User: The target is a helix-turn-helix domain protein from Clostridiaceae, possibly just one domain of it: MAWLLLKAASRKTGHPEHRLRQWCKQKKIRFNMAGNRYIINDEWLDEDLEKMALENIKPQNNKNEYGKLRKINA
The starting binder is a nanobody: DVQLQESGGGSVQAGGSLTLSCTASGLTDRDNITGWYRQAPGKERELIATINNNGFTNYKDSVQGRFIITRDNTGDNTKSTVTLQMNRLKPEDTAVYYCNTYVLATLRHTWGQGTRVTVSS

Here is the predicted structure of the unmutated complex.
Amino acid sequence: MAWLLLKAASRKTGHPEHRLRQWCKQKKIRFNMAGNRYIINDEWLDEDLEKMALENIKPQNNKNEYGKLRKINA
Amino acid sequence: DVQLQESGGGSVQAGGSLTLSCTASGLTDRDNITGWYRQAPGKERELIATINNNGFTNYKDSVQGRFIITRDNTGDNTKSTVTLQMNRLKPEDTAVYYCNTYVLATLRHTWGQGTRVTVSS
Repeated sequence: MAWLLLKAASRKTGHPEHRLRQWCKQKKIRFNMAGNRYIINDEWLDEDLEKMALENIKPQNNKNEYGKLRKINA
Repeated sequence: DVQLQESGGGSVQAGGSLTLSCTASGLTDRDNITGWYRQAPGKERELIATINNNGFTNYKDSVQGRFIITRDNTGDNTKSTVTLQMNRLKPEDTAVYYCNTYVLATLRHTWGQGTRVTVSS
């Protein structure tokens, strides 16, 4: 488990630093501050980006089979 | 060297509450992130809550709104206590809970020994 500065998070994910910073400010990505610098937990970054990706791919089929299948375990 | 001691674990019924404490000693710098991790049987250890030296907090979604991490700033800068108040506990919260301090000057983690929490149906 690692805490990543924005440059390292950018290299890992392929997203520009400014976009990652913006997502932190919007509370889409969890973060902490080291002095004035953003640090992001590697595990939470993966979870947050996955959550955002799922929201982007389901708007046209938001009542679809994927949603129903995932709810079977509830 | 930083040393961590957890306390407060135990068994409770679903819907109950527990308070975990983590006392850190030997801190040479107050610029650190203290967090709680947990590991359920057969699962990977996961980060569930963090607090920095200014009181800024973050939570994993599964505990947001139920768990509250706080920091006691009444000691000197070589000693601190971080508390995790766990409310509305569920059986899936059953795990060994570990305190961790990430010291930003050294980029090093220090781990506690863990305290077991069991939540019964």
Where do they meet?

Model: The nanobody covers the target's Trp3, a strand surface carrying Asn32, Ala34 and Ile39, the loop at Arg30 and Phe31, and a helix bearing Trp44, Glu47 and Lys51. Numbering is sequential along each chain, with no antibody scheme. Every structure and binding effect here is computed, not measured.

User: Does the I33Q variant show enhanced affinity over the starting design?

Model: No, predicted affinity is diminished. The binder's Ile33, in CDR1, rests against the target's Trp3, Asn32 and Ile39. Glutamine yields no reliable pose, perhaps because a polar amide suits this largely greasy patch poorly.

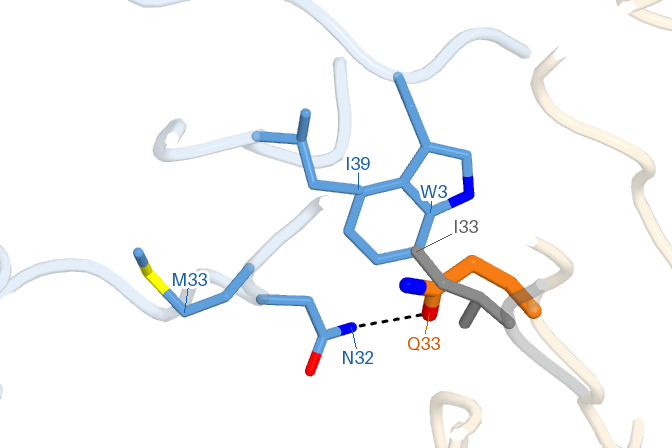
I33Q beside target Trp3, Asn32, Met33 and Ile39, with the old side chain gray, the new one orange and the target's residues blue. Only one of the repeated predictions is pictured each time, with dashes for its possible hydrogen bonds; the text follows the consensus of the predictions, so the two can differ.

User: Tell me whether Y102R affects binding.

Model: It seems to: predicted binding weakens. Tyr102 in CDR3 lies against the target's Trp3, while the arginine variant cannot be placed with confidence. A charge may be unwelcome there.

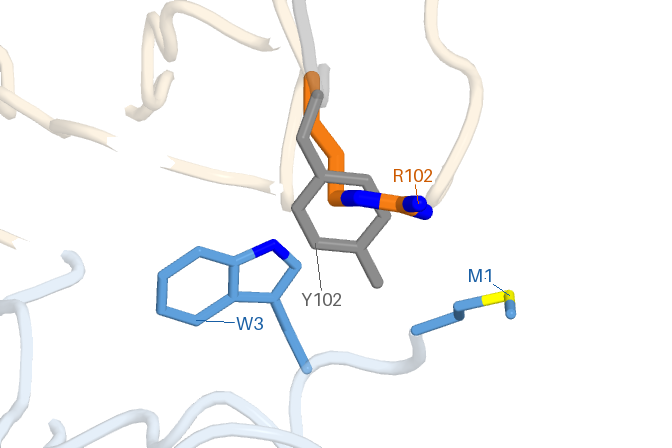
Y102R near target Met1 and Trp3.

User: What would you expect from Y102M?

Model: Expect roughly unchanged binding. Methionine keeps the contact with the target's Trp3, suggesting that nonpolar surface is enough without a ring. Tyrosine stays.

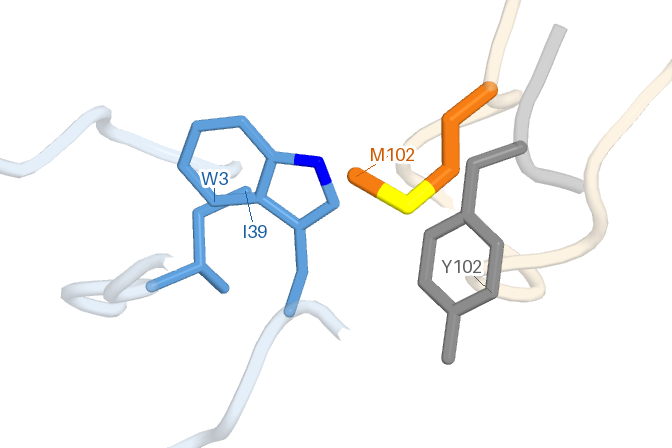
Y102M near target Trp3 and Ile39.

User: Would Y59F tighten or loosen the grip?

Model: Neither, by prediction. Tyr59 in CDR2 hydrogen-bonds to the target's Arg30 through its backbone, and phenylalanine does the same. The hydroxyl looks dispensable, but the mutation isn't kept.

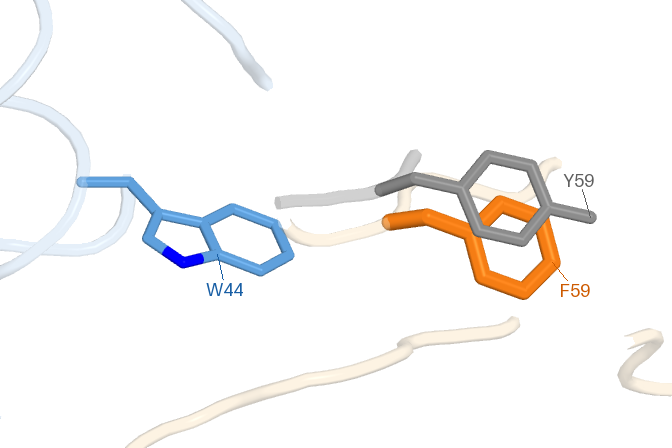
Y59F near target Trp44.

User: Does N52I bring about stronger binding?

Model: No, computed binding matches the starting design's. Asn52 in CDR2 only grazes the target's Asn32 and Met33, so there may be little to lose. The isoleucine variant's pose is uncertain, and it is set aside.

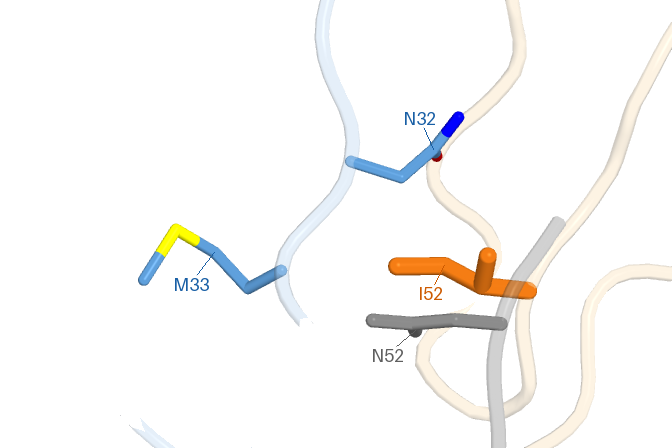
N52I near target Asn32 and Met33.

User: Does Y59T enhance affinity?

Model: No, modelled affinity drops. No dependable pose shows whether the backbone bond to the target's Arg30 survives. Since phenylalanine is tolerated, the missing ring may be the cause.

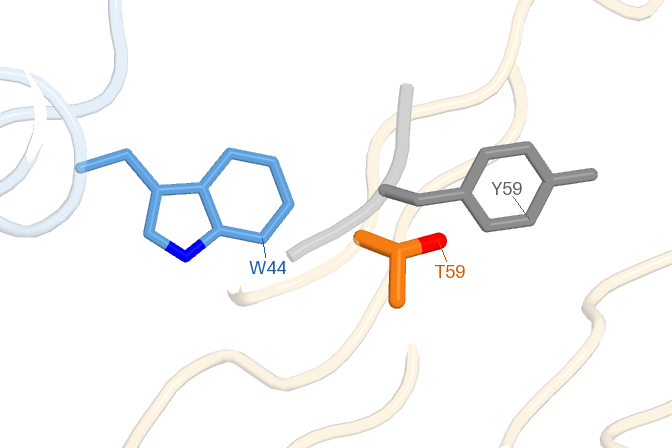
Y59T near target Trp44.

User: Does F56L affect how the binder holds the target?

Model: It seems to: predicted binding improves greatly, making this the current lead. Phe56 in CDR2 sits against the target's Phe31 and Asn32. Leucine packs against Asn32 and Met33 and adds a hydrogen bond from its own backbone to Asn32. Elsewhere, the binder's Asn52 now touches and hydrogen-bonds to that same asparagine, and its Leu104 reaches the target's Arg37. The smaller side chain plausibly lets CDR2 settle closer to the strand.

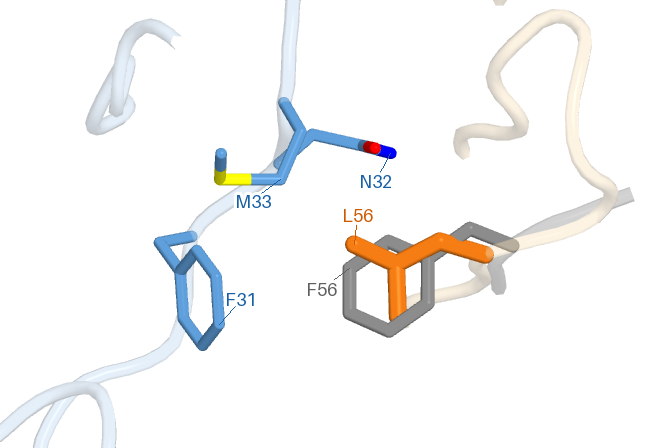
F56L near target Phe31, Asn32 and Met33.

User: What would you expect if L104R were applied to that lead?

Model: Expect much weaker binding. Leu104 in CDR3 contacts the target's Ala34 and Arg37, whereas arginine keeps only Ala34. The salt bridge from binder Asp61 to target Lys51 also disappears. Repulsion from Arg37 may shift the nanobody.

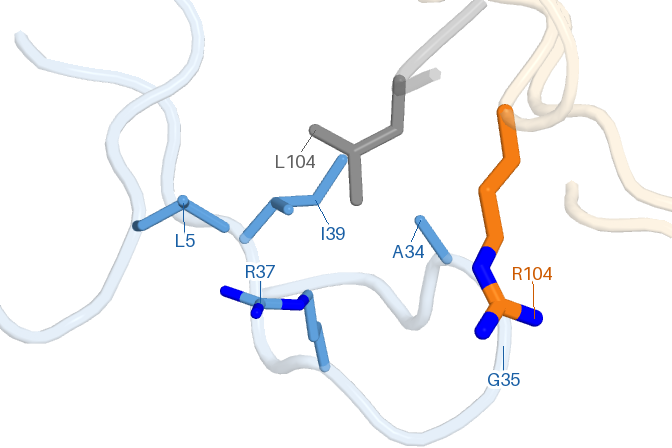
L104R near target Leu5, Ala34, Gly35, Arg37 and Ile39.

User: Would N52W tighten or loosen the grip?

Model: Loosen it sharply, the predictions say. In the current lead, Asn52 hydrogen-bonds to the target's Asn32 and to the backbone of Met33. Tryptophan gives no trustworthy pose, and is probably too bulky for this close polar fit.

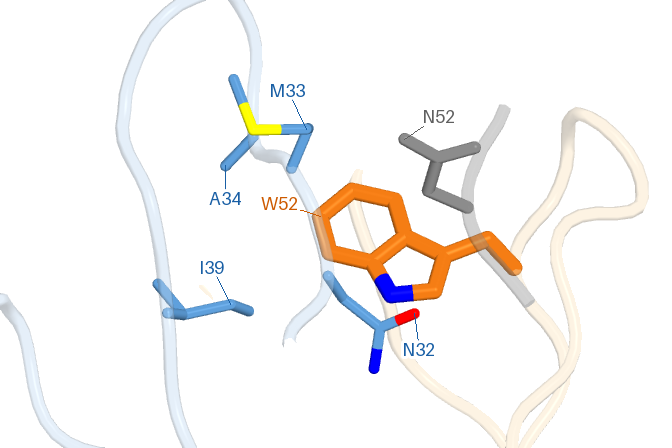
N52W near target Asn32, Met33, Ala34 and Ile39.

User: Does D29S bring about stronger binding than the current lead's?

Model: No, predicted binding is comparable. Neither aspartate nor serine at this CDR1 position makes lasting contact with the target, so the charge seems unimportant. Aspartate stays.

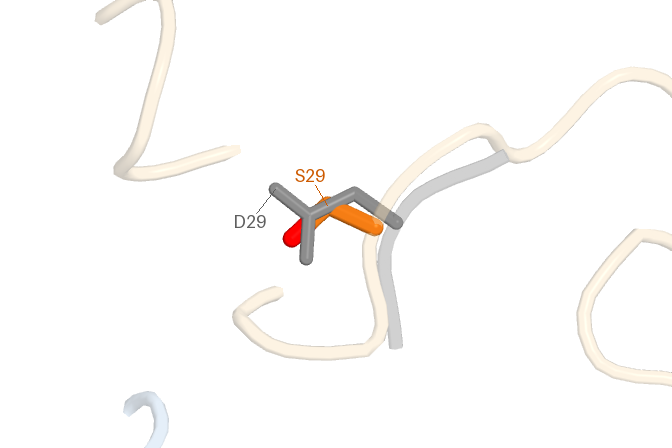
D29S, with no target residue close enough to draw.

User: Does the binder's N32Y variant show enhanced affinity?

Model: No, predicted affinity is greatly diminished. This CDR1 position has no consistent target contact before or after, yet binder Leu56 loses its backbone bond to the target's own Asn32. The effect looks indirect, possibly through altered loop shape.

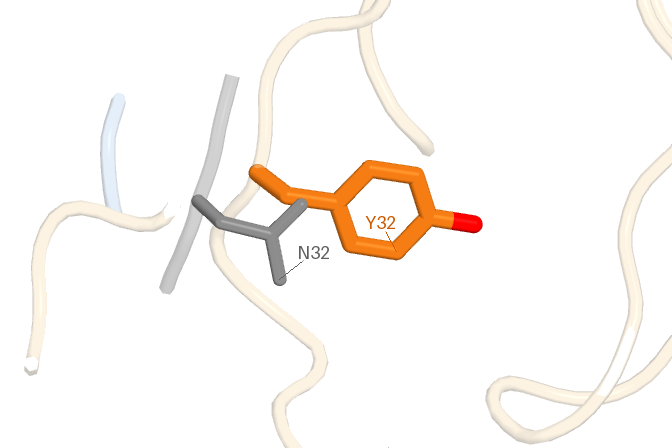
N32Y on the binder, with no target residue close enough to draw.

User: Tell me whether I51P affects binding.

Model: It seems to: modelled binding weakens severely. Isoleucine and proline at this CDR2 position both just brush the target's Asn32, but the neighbors suffer. Binder Asn52 loses both hydrogen bonds, and Thr50 leaves the target's Trp44. A new salt bridge from binder Asp31 to target Arg37 doesn't compensate. Proline, rigid and lacking a backbone NH, probably distorts this stretch.

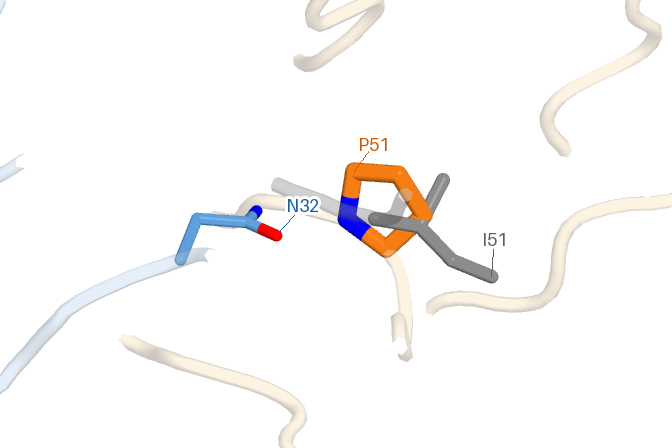
I51P near target Asn32.

User: What would you expect from I33Y?

Model: Expect far weaker binding. Isoleucine's packing against the target's Trp3, Asn32 and Ile39 gives way to an uncertain pose. Tyrosine may simply be too large for the space.

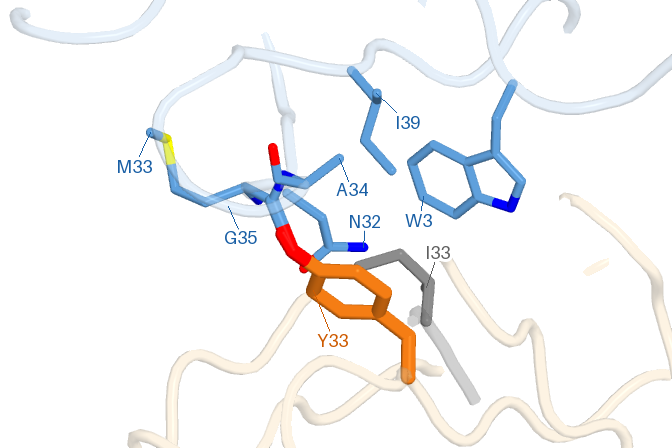
I33Y near target Trp3, Asn32, Met33, Ala34, Gly35 and Ile39.

User: Would I33V tighten or loosen the grip?

Model: Tighten it, by prediction, so it joins F56L in the current lead. Valine keeps isoleucine's contacts with the target's Trp3, Asn32 and Ile39, and adds Ala34. Together with the glutamine and tyrosine results, this suggests a snug spot suited to a small nonpolar side chain.

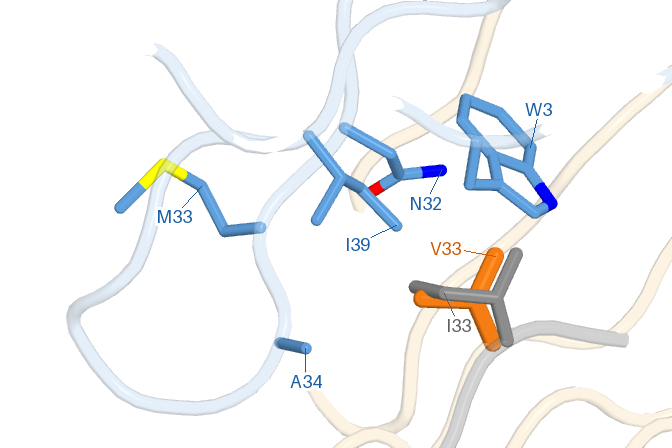
I33V near target Trp3, Asn32, Met33, Ala34 and Ile39.

User: Does N54D bring about stronger binding?

Model: No, computed binding matches the current lead's. Although it lies in CDR2, this position doesn't engage the target steadily as either residue, so the new charge has no evident partner. Asparagine stays.

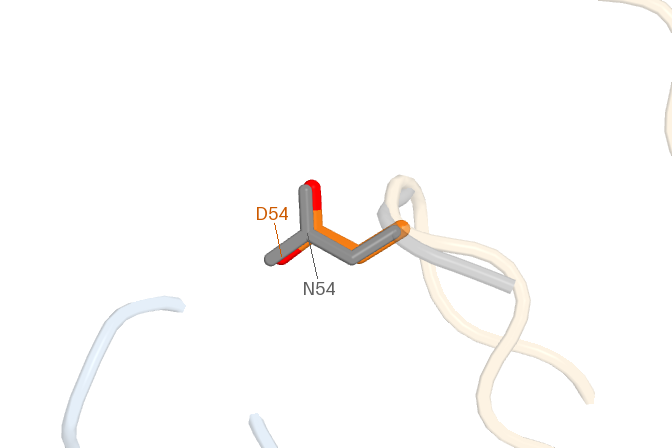
N54D, with no target residue close enough to draw.

User: Does N52R enhance affinity?

Model: No, predicted affinity falls steeply. Asparagine bonds to the target's Asn32 and the Met33 backbone, while arginine produces no reliable pose. Like tryptophan, it is probably too big. Isoleucine's neutral result comes from the Phe56 background, where those bonds are absent.

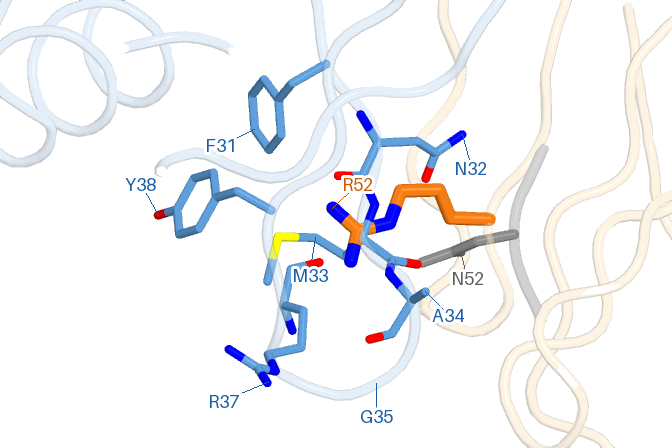
N52R laid onto the earlier design's pose, near target Phe31, Asn32, Met33, Ala34, Gly35, Arg37 and Tyr38.

User: Does Y59L affect binding?

Model: It seems to: predicted binding weakens. The backbone bond to the target's Arg30 survives, so the contacts don't explain the loss. With phenylalanine tolerated and both threonine and leucine worse, an aromatic ring seems to matter.

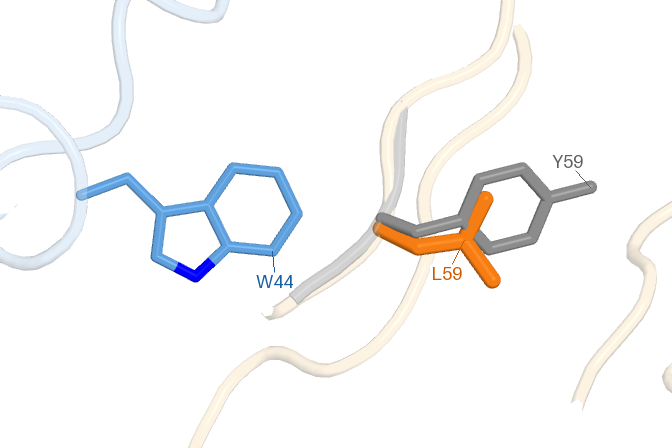
Y59L near target Trp44.

User: What would you expect from T50L?

Model: Expect much weaker binding. Thr50 in CDR2 nestles against the target's Trp3 and Trp44 while hydrogen-bonding to Asn32. Leucine keeps both tryptophans but cannot make that bond. Binder Asn58 takes up a bond to Asn32 but loses its packing against Arg30, Leu56 loses contact with the target's Phe31, and the salt bridge from binder Asp61 to target Lys51 breaks. Threonine's small size and hydroxyl probably both count.

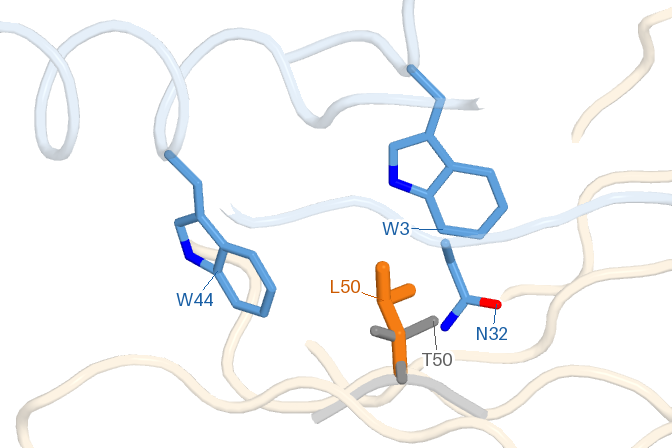
T50L near target Trp3, Asn32 and Trp44.

User: Which design is best overall?

Model: The one carrying F56L and I33V, which has a confidently modelled interface and is predicted to bind far better than the start: DVQLQESGGGSVQAGGSLTLSCTASGLTDRDNVTGWYRQAPGKERELIATINNNGLTNYKDSVQGRFIITRDNTGDNTKSTVTLQMNRLKPEDTAVYYCNTYVLATLRHTWGQGTRVTVSS

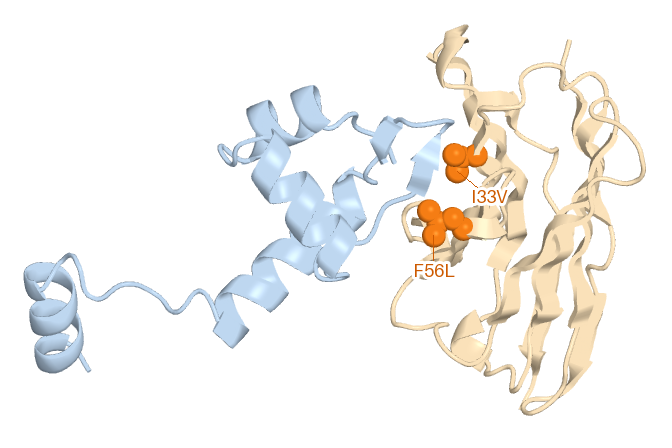
The whole final complex, with the target pale blue, the binder pale orange and the side chains that differ from the start as orange spheres.

User: So what does this target want from a binder?

Model: The predictions favor a close fit around the target's Asn32, with hydrogen bonds from the binder's Thr50, Asn52 and Leu56 backbone. That means small polar side chains at 50 and 52, and leucine over phenylalanine at 56. The patch around the target's Trp3 and Ile39 prefers compact valine at binder position 33, with tyrosine or methionine at 102. Leucine suits 104, beside the target's Ala34 and Arg37, and 59 does best with an aromatic ring.

The framework also contributes in the model, though no variant tests it. Leu47 lies against the target's Trp3 and Trp44, Lys60 pairs with its Glu43 and Glu47, and Asp61 with its Arg30 and Lys51.

On the binder, the predictions argue against bulk at 33, 50 and 52, glutamine at 33, arginine at 102 or 104, and changes that may reshape the loops, such as proline at 51 or tyrosine at 32.